The starting design is an antibody Fv, a heavy chain (HC) paired with a light chain (LC), set against the molybdopterin-guanine dinucleotide biosynthesis protein MobA from Micrococcales. All structures and outcomes here are computed predictions, untested by experiment.

Target sequence: MTDHQPVDGTDHPLADHEPPAPAGAAAHQPVGDDLHRWVLDLVDTLGVDPDAVDIDVLLDLARDVAHAVGRPAVPVTAFLVGCAVGADGGDRVALERAVARVQGRTAVWPGATT

Starting design: VH: QVQLVQSGAEVKKPGSSVKVSCKASGGTFYRLGISWVRQAPGQGLEWMGWIYSGNGQTNYAQKFQGRVIITADESSNTAYMELNSLKSEDTAVYYCAKTILGIVSSFGIVGGLYLYIWGQGTMVTVSS VL: DIVLTQTPLSLPVSLGDQASISCRSSQSVLHKNGNTYLHWYLQKPGQSPKLLIYKASKRASGVPDRFSGSGSGTDFTLKISRVEAEDLGVYFCSQGVQLSSITFGAGTKLELK

Modelled complex:
């Protein structure tokens, strides 16, 4: 009886060495609530126009970028979008323009990373 | 480049209901804030309510509370406004408008708003 | 509800005139986030309204620079430096400072003398 390949004792495929989730986080607010409060604090701290920020749209864009290009592209894309928005008046319409341009690129990206 | 296309004109009897649709198309977008505003013939604009499609949250003007139902179908990018117990005073053009809301997440919305892109309007006539 | 009072209700002009429209709010439209949620819409004859100015002074995309918005507190003004034919119609101010109560002014009809 031979096992063909022992299970790697440190089998750390791409996702299974994520930091251990703290057990006992019971009483914490939902993750979405913590994110919302973080964003409100940063908007105030950084002096960003609050109307330039759409958390749901930015998270949706992040999912598209991760799917079409890859997870490492997400923070880089977010930074570039921020630069474009800042150069374009720093408001929600500027965000919508930048997001639409990135969406147009992800839609045609030659991607085997999906 | 988002465009809002509304359903066609309606003629209704008093006491009935009407449901107007507003389909978002063109451009690229993920989630929508949609307001409904009406205009009686020769009169000004009257806000009825809004919906955010990301979490289904609504706000209704006090005048319409209990008579208006605003819904959204994300899969078809369509919002709906249903006005019940129609009276002749409800004769108006009903507009939908893409609404820019403050900081938006599925958890909540913080800030103010403005109406960025308007649909073509739907005439609703209520007559005996 | 925040009441918006527009003056004048009718503004006859000649082409090339400067025009000025006032909007006064019954309460401040300054949000605690620092934004002023006072907006201007133009409704041309037979058309739906279009956003012209948002947050007191910002021009919407495609709006010519002959349009300007100004004001603070409760007093706001829309100015057109040189009226053109395509500017004729009804101008509405609006506030959206409270998400539960959006209101409009009664409108100002800009029309030829």
């Amino acid at each position: 009886m031979t096992d063909h390949q022992p299970v790697d004792g440190t089998d750390h495929p791409l996702a299974d060495h994520e930091p251990p989730a703290p057990a006992g986080a019971a009483a914490h607010q939902p993750v979405g609530d913590d994110l919302h409060r973080w964003v409100l604090d940063l908007v105030d701290t950084l002096g960003v126009d609050p109307d330039a920020v759409d958390i749901d749209v930015l998270l949706d864009l992040a999912r598209d970028v991760a799917h079409a290009v890859g997870r490492p592209a997400v923070p880089v894309t977010a930074f570039l979008v921020g630069c474009a928005v800042g150069a374009d008046g720093g408001d929600r319409v500027a965000l919508e323009r930048a997001v639409a341009r990135v969406q147009g690129r992800t839609a045609v990206w030659p991607g085997a990373t999906t | 480049q988002v465009q809002l296309v509304q359903s066609g004109a309606e003629v209704k009897k008093p006491g009935s209901s009407v449901k107007v649709s507003c389909k978002a198309s063109g451009g690229t977008f993920y989630r929508l804030g949609i307001s409904w505003v009406r205009q009686a013939p020769g009169q000004g604009l009257e806000w009825m309510g809004w919906i955010y499609s990301g979490n289904g949250q609504t706000n209704y003007a006090q005048k319409f509370q209990g008579r208006v139902i605003i819904t959204a179908d994300e899969s078809s990018n369509t919002a709906y406004m249903e006005l019940n117990s129609l009276k002749s005073e409800d004769t108006a053009v009903y507009y939908c408008a893409k609404t820019i809301l403050g900081i938006v997440s599925s958890f909540g919305i913080v800030g103010g708003l403005y109406l960025y892109i308007w649909g073509q309007g739907t005439m609703v006539t209520v007559s005996s | 509800d925040i009441v918006l009072t527009q003056t004048p209700l009718s503004l006859p002009v000649s082409l090339g005139d400067q025009a000025s429209i006032s909007c006064r709010s019954s309460q401040s439209v300054l949000h605690k986030n620092g934004n002023t949620y006072l907006h201007w819409y133009l409704q041309k004859p037979g058309q739906s309204p279009k956003l012209l100015i948002y947050k007191a002074s910002k021009r919407a995309s495609g709006v010519p620079d002959r349009f300007s918005g100004s004001g603070s507190g409760t007093d706001f003004t829309l100015k057109i430096s040189r009226v053109e034919a395509e500017d004729l119609g009804v101008y509405f101010c609006s506030q959206g400072v409270q998400l539960s109560s959006i209101t409009f002014g009664a409108g100002t009809k800009l029309e030829l003398k």

Residues are numbered sequentially along each chain, and those without an HC or LC label belong to the target. The Fv sits on a largely helical, acidic surface. In CDR-H1, HC Tyr30 lies against the target from Val57 to Asp64 and also reaches Val99 and Gln103, while HC Arg31 pairs with Asp60. CDR-H3 touches Asp33, Leu40, Val53, Arg92 and Glu96, and the light chain faces Asp49, Asp51 and Asp91. Each variant is built on and compared with the best design so far, called the reference.

Our model estimates that HC Phe29Ser boosts binding. The phenylalanine in CDR-H1 only grazes Gln103, whereas serine forms a hydrogen bond with it. HC Thr28 and HC Tyr30 give up their own bonds to Gln103, and HC Val104 gains contact with Asp54. A small hydroxyl probably suits the glutamine's amide better than a bulky ring does. The variant becomes the reference.

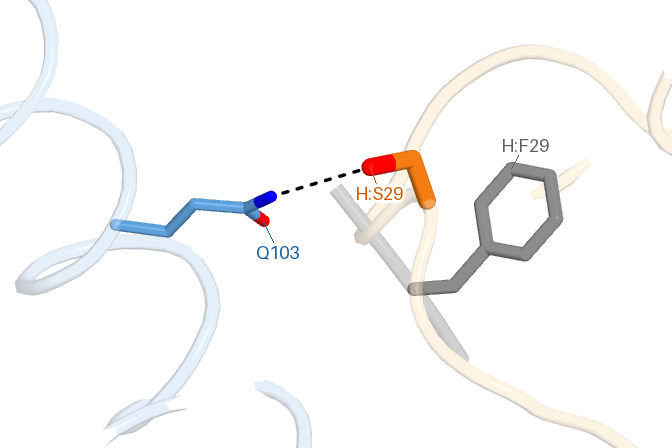
HC Phe29Ser beside Gln103, with the old side chain gray, the new one orange and target residues blue. These views use one predicted model apiece and draw its polar contacts as dashes; the text counts only contacts that most of the models share.

Under HC Val110Thr + LC Tyr54Ala, interaction with the target is predicted to be favoured. Valine in CDR-H3 barely reaches Leu40; threonine, similar in shape but carrying a hydroxyl, rests against it and hydrogen-bonds to His36. In the light-chain framework, alanine forfeits the tyrosine's hydrogen bond to Asp91, but LC Lys58 gains a salt bridge there. Either edit could account for the gain, and both are carried forward.

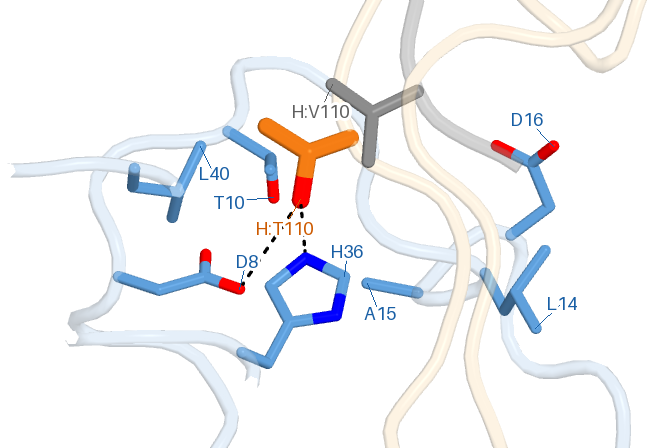
HC Val110Thr, with target residues including His36 and Leu40.

The predicted binding verdict for HC Tyr52Arg is an improvement. Tyrosine in CDR-H2 hydrogen-bonds to Asp56, while arginine forms salt bridges with both Asp54 and Asp56. Its long, positively charged side chain seems well matched to these neighbouring carboxylates. The pose shifts, and HC Thr28 recovers its bond to Gln103. This is the new reference.

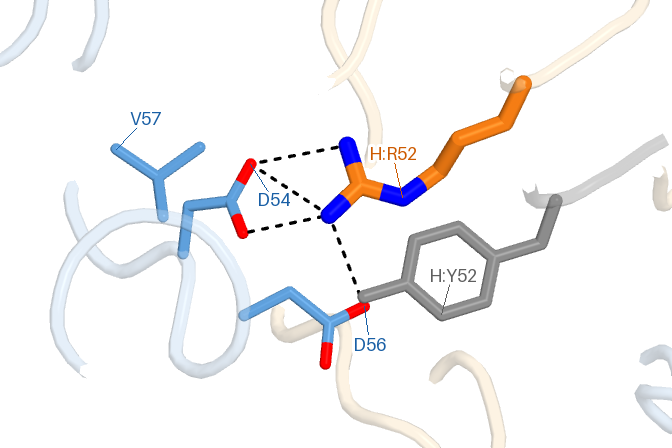
HC Tyr52Arg with Asp54, Asp56 and Val57.

Adding HC Tyr30Val + HC Gly102Val is expected to make binding much weaker. The tyrosine packs against Val57, Asp60, Leu61, Asp64, Val99 and Gln103 and hydrogen-bonds to Asp64, but the short valine holds none of them. In CDR-H3, HC Val102 touches Asp51 in place of the glycine's backbone bond to Arg92. The binder moves, and HC Thr28 and HC Ser29 lose Gln103. The missing ring is a likely cause, though this pair cannot separate the two edits. The reference stands.

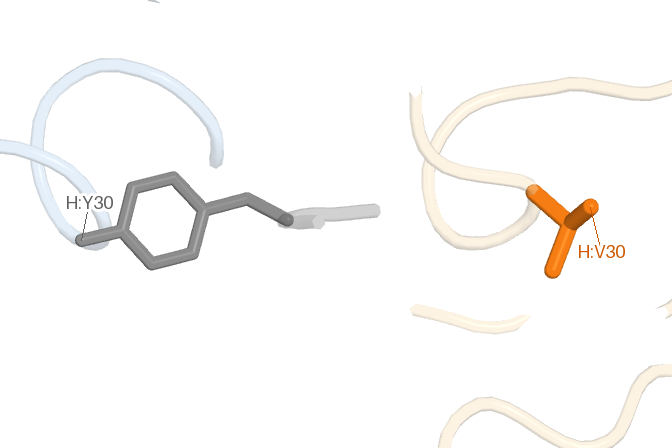
HC Tyr30Val, with the old binder laid onto the new pose and no target residue near enough to draw.

Our model estimates that HC Ser105Asp + HC Phe107Gln + HC Gly108Ile leaves binding about the same. In this stretch of CDR-H3, aspartate replaces the serine's hydrogen bond to His36 and packing on Ile55 with glancing contacts. Glutamine loses the phenylalanine's contacts with Asp33 and His36, while isoleucine settles against His36, which glycine hardly touched. Losses and gains may cancel as the pose shifts. None of these edits is kept.

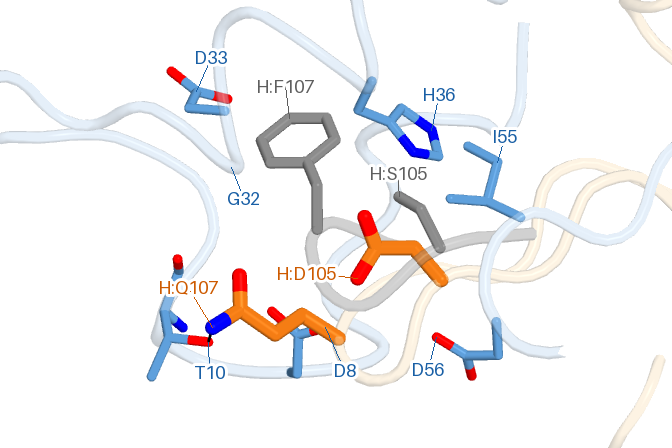
HC Ser105Asp and HC Phe107Gln, with target residues including Asp33, His36 and Ile55.

With HC Thr110Phe, the predicted interaction is essentially unaffected. Phenylalanine keeps the contact with Leu40 but cannot make the threonine's hydrogen bond to His36, and in the shifted pose HC Ile103 picks up Val53. The bond therefore appears dispensable when a large nonpolar group takes its place. The reference keeps threonine.

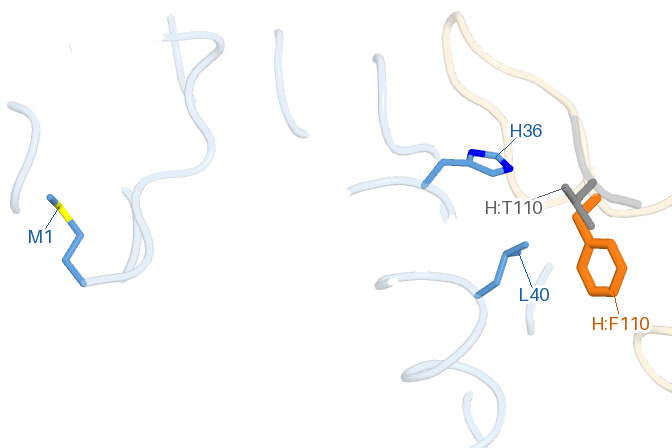
HC Thr110Phe with Met1, His36 and Leu40.

For HC Trp50Thr, the computed binding verdict is little change. The CDR-H2 tryptophan has no stable contact with the target. After a shift in pose, threonine meets Leu14, as do HC Gln57 and HC Asn59. Leu14 lies near the target's N terminus, in a stretch that may be too mobile to offer much grip. The edit is set aside.

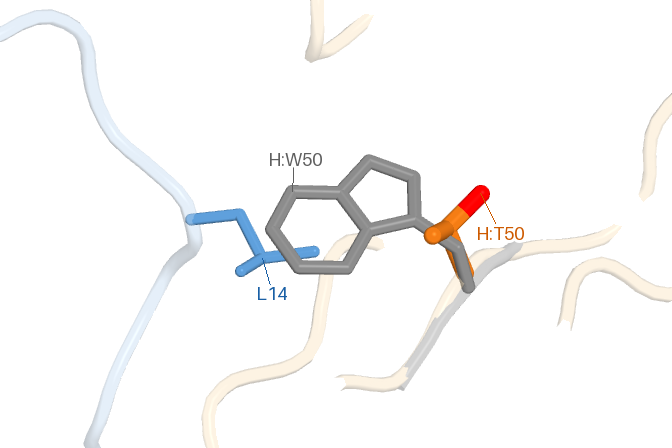
HC Trp50Thr near Leu14, with the old binder laid onto the new pose.

Adding HC Lys98Met + HC Gly108Ala should, by prediction, make binding weaker. Uncharged methionine removes the salt bridge between the base of CDR-H3 and Glu96, while alanine adds packing on His36. The pose changes, and hydrogen bonds from HC Thr28 to Gln103 and from the HC Leu101 backbone to Arg92 disappear. The lost charge pair is the more plausible cause, although it is not tested alone. The reference is unchanged.

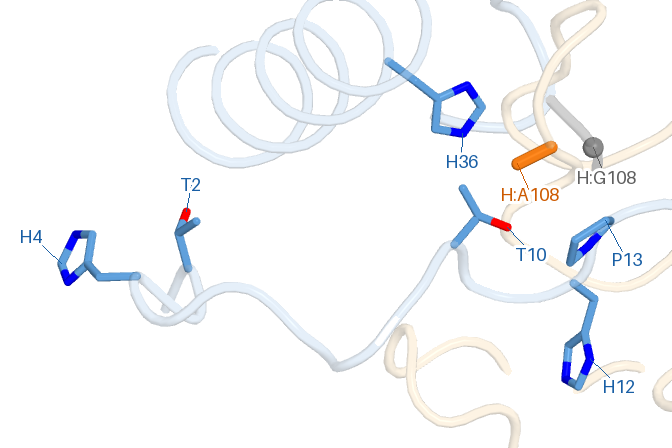
HC Gly108Ala, with target residues including His12, Pro13 and His36.

Our model estimates that HC Thr58Ala + HC Phe107Pro + HC Gly108Met strengthens binding. HC position 58, in CDR-H2, has no lasting target contact before or after. Proline leaves the phenylalanine's site for His17, Glu18 and Pro19, and methionine takes over the packing on Asp33 and His36. In the new pose HC Ser106 also hydrogen-bonds to Asp56. A rigid proline beside a long, flexible side chain may let the loop cover more surface, but the credit belongs to the set. All three edits enter the reference.

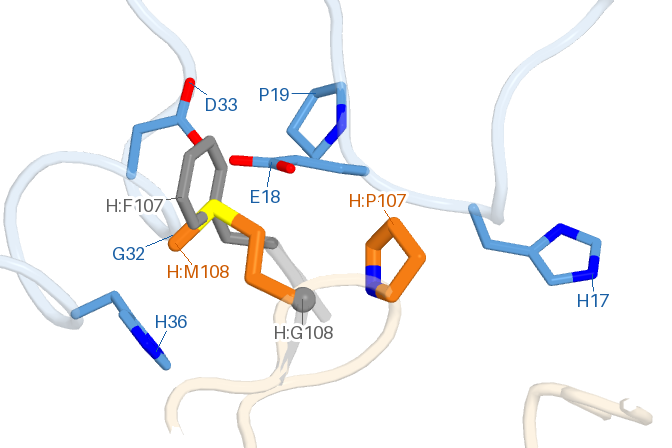
HC Phe107Pro and HC Gly108Met with His17, Glu18, Pro19, Gly32, Asp33 and His36, the old binder laid onto the new pose.

Under LC Lys55Tyr, interaction with the target is predicted to be strongly disfavoured. The CDR-L2 lysine forms salt bridges with Asp49 and Asp51, and a neutral aromatic ring cannot supply that charge. The variant has no reliable placement on the target, so its contacts cannot be described. The lysine, which seems to fasten the light chain to this acidic loop region, stays.

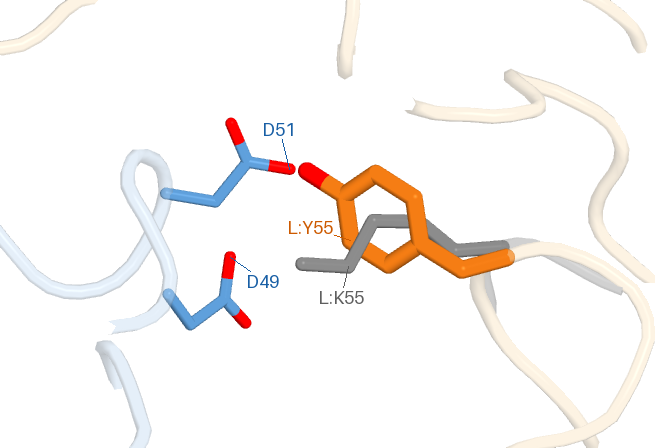
LC Lys55Tyr with Asp49 and Asp51, the variant laid onto the earlier design's pose.

The predicted binding verdict for HC Tyr30Thr is much worse. Like valine before it, threonine retains neither the tyrosine's broad packing nor its bond to Asp64. The binder again shifts, and HC Thr28 and HC Ser29 lose Gln103. This single edit shows that replacing the tyrosine is enough to cause a large predicted loss. A hydroxyl on a short side chain is apparently no substitute for the ring's reach and surface. Tyrosine is retained.

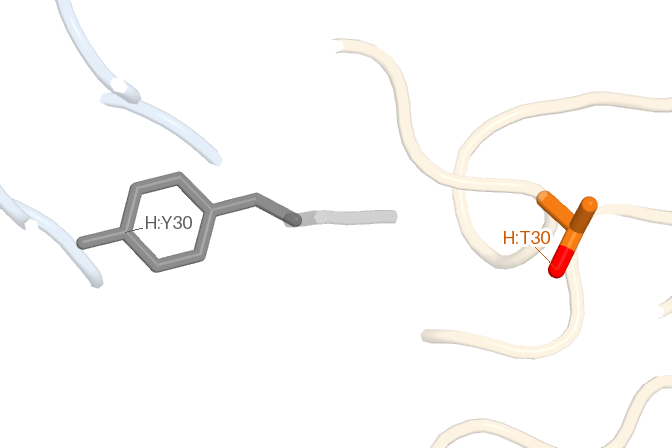
HC Tyr30Thr, with the old binder laid onto the new pose and no target residue within drawing range.

Adding HC Arg52Gly is expected to weaken binding greatly. Glycine has no side chain to offer Asp54 and Asp56, so both salt bridges vanish. CDR-H1 suffers too, as HC Thr28 loses Ala100 and Gln103, and HC Ser29 its backbone bond to Gln103. The order of arginine, then tyrosine, then glycine suggests that reaching the aspartates helps and that opposing their charge helps more. Arginine remains in the reference.

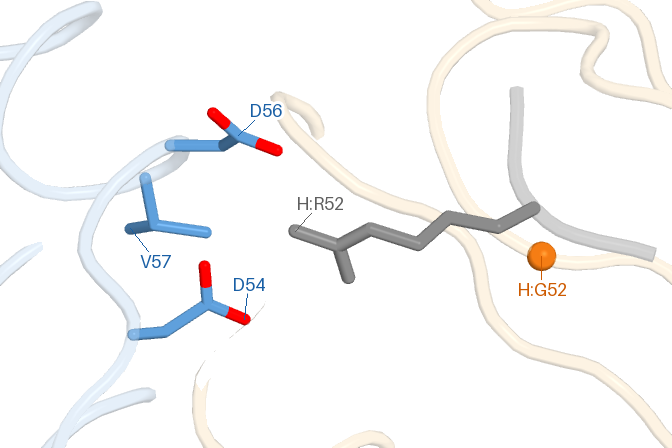
HC Arg52Gly with Asp54, Asp56 and Val57.

Our model estimates that LC Asn33Asp makes little difference to binding. The CDR-L1 asparagine rests on Pro50, and aspartate loses that contact. As the pose adjusts, HC Leu101 and HC Gly102 release Arg92, while HC Thr28 gains a backbone bond to Glu96. The added negative charge may be tolerated because it does not engage the target. The edit is not adopted.

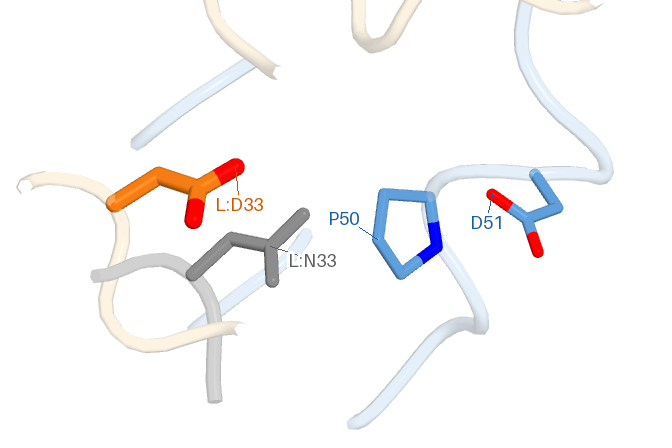
LC Asn33Asp with Pro50 and Asp51.

With HC Ser105Gln, the modelled interaction is about as favourable as before. Serine hydrogen-bonds to His36 and packs on Ile55. The longer glutamine bonds to the backbone of Gly32 and His36 and packs on both, as well as on Ile55. These additional contacts bring no clear gain, for reasons the structure does not reveal. Serine stays.

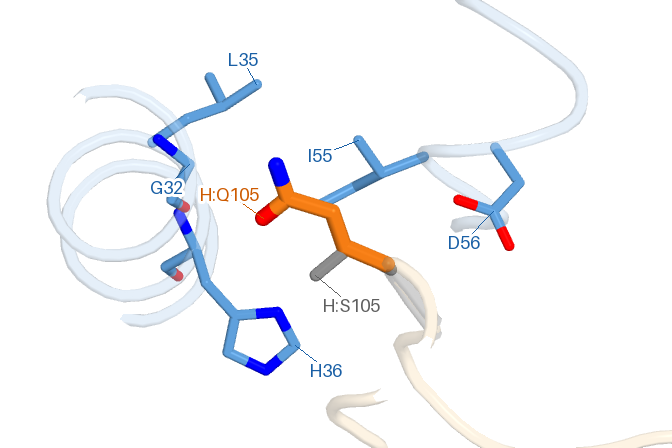
HC Ser105Gln with Gly32, Leu35, His36, Ile55 and Asp56.

For HC Arg31Glu + HC Ile103Leu + HC Pro107Tyr, the computed verdict is worse binding. Glutamate puts a negative charge beside Asp56 and Asp60, where arginine made salt bridges. Isoleucine nestles among His36, Val39, Leu40, Val43, Pro50 and Ile55, but in the shifted pose leucine touches only Asp54. Tyrosine loses the proline's contacts with His17 through Pro19, and HC Val104 loses its backbone bond to Asp56. Charge repulsion and the vacated hydrophobic patch are both plausible causes, and neither is isolated. All three edits are dropped.

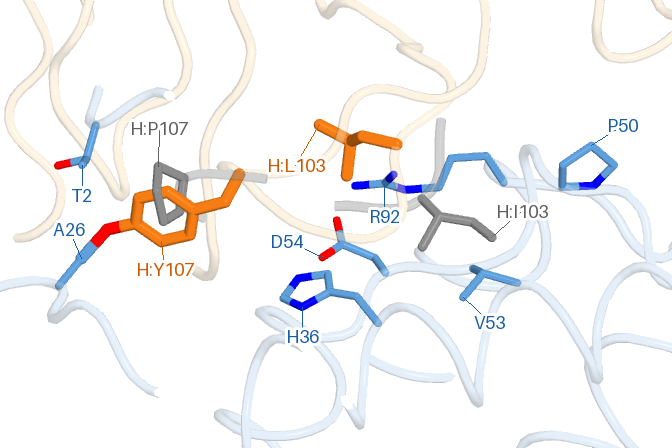
HC Ile103Leu and HC Pro107Tyr, with target residues including His36, Pro50, Val53 and Asp54.

Adding HC Ile100Val + LC Ala54Tyr is predicted to make binding weaker. The smaller valine still packs on Arg92 and now meets Asp51. The restored tyrosine only brushes Asp49 and Asp91, without its original hydrogen bond. The pose moves, HC Leu101 and HC Gly102 lose their backbone bonds to Arg92, and HC Arg52 approaches that residue's like charge. The result fits a preference for alanine at LC position 54, but the valine could equally be responsible. The reference holds.

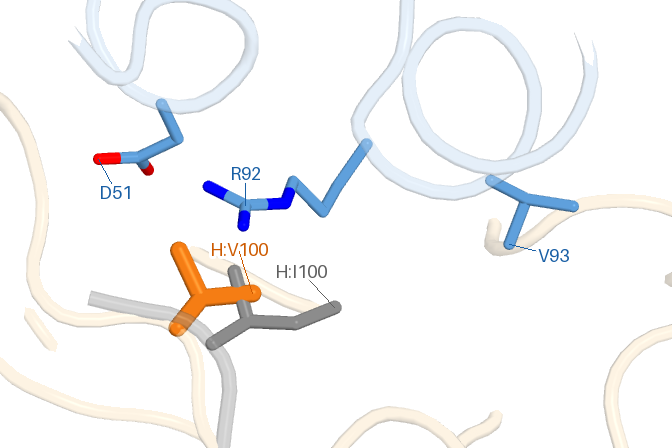
HC Ile100Val with Asp51, Arg92 and Val93.

The best design overall carries HC Phe29Ser + HC Tyr52Arg + HC Thr58Ala + HC Phe107Pro + HC Gly108Met + HC Val110Thr + LC Tyr54Ala. It is predicted to bind far better than the starting design, with moderate confidence in the modelled interface.

Final design: VH: QVQLVQSGAEVKKPGSSVKVSCKASGGTSYRLGISWVRQAPGQGLEWMGWIRSGNGQANYAQKFQGRVIITADESSNTAYMELNSLKSEDTAVYYCAKTILGIVSSPMITGGLYLYIWGQGTMVTVSS VL: DIVLTQTPLSLPVSLGDQASISCRSSQSVLHKNGNTYLHWYLQKPGQSPKLLIAKASKRASGVPDRFSGSGSGTDFTLKISRVEAEDLGVYFCSQGVQLSSITFGAGTKLELK

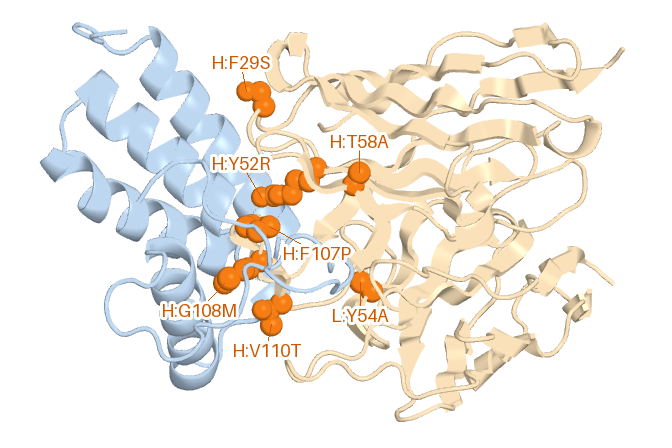
The whole final complex, with the target pale blue, the binder pale orange and side chains that differ from the start shown as orange spheres.

Against this target, the predictions favour positive charges placed at the acidic patches, together with a large aromatic anchor. The clearest cases are tyrosine at HC 30, packed between Leu61, Val99 and their neighbours, arginine at HC 52 for Asp54 and Asp56, and lysine at LC 55 for Asp49 and Asp51. A small polar residue at HC 29 suits Gln103. Evidence from combined edits, which is less certain, supports keeping HC Arg31 by Asp56 and Asp60, HC Lys98 by Glu96 and HC Ile103 in the hydrophobic patch around Leu40. It also supports proline and methionine at HC 107 and 108, threonine at HC 110 and alanine at LC 54.

HC 50, HC 105, HC 110 and LC 33 tolerate the single replacements tried, and extra contacts there do not by themselves improve predicted binding. The changes to avoid are shrinking HC Tyr30 and removing or reversing the positive charges that pair with the target's carboxylates.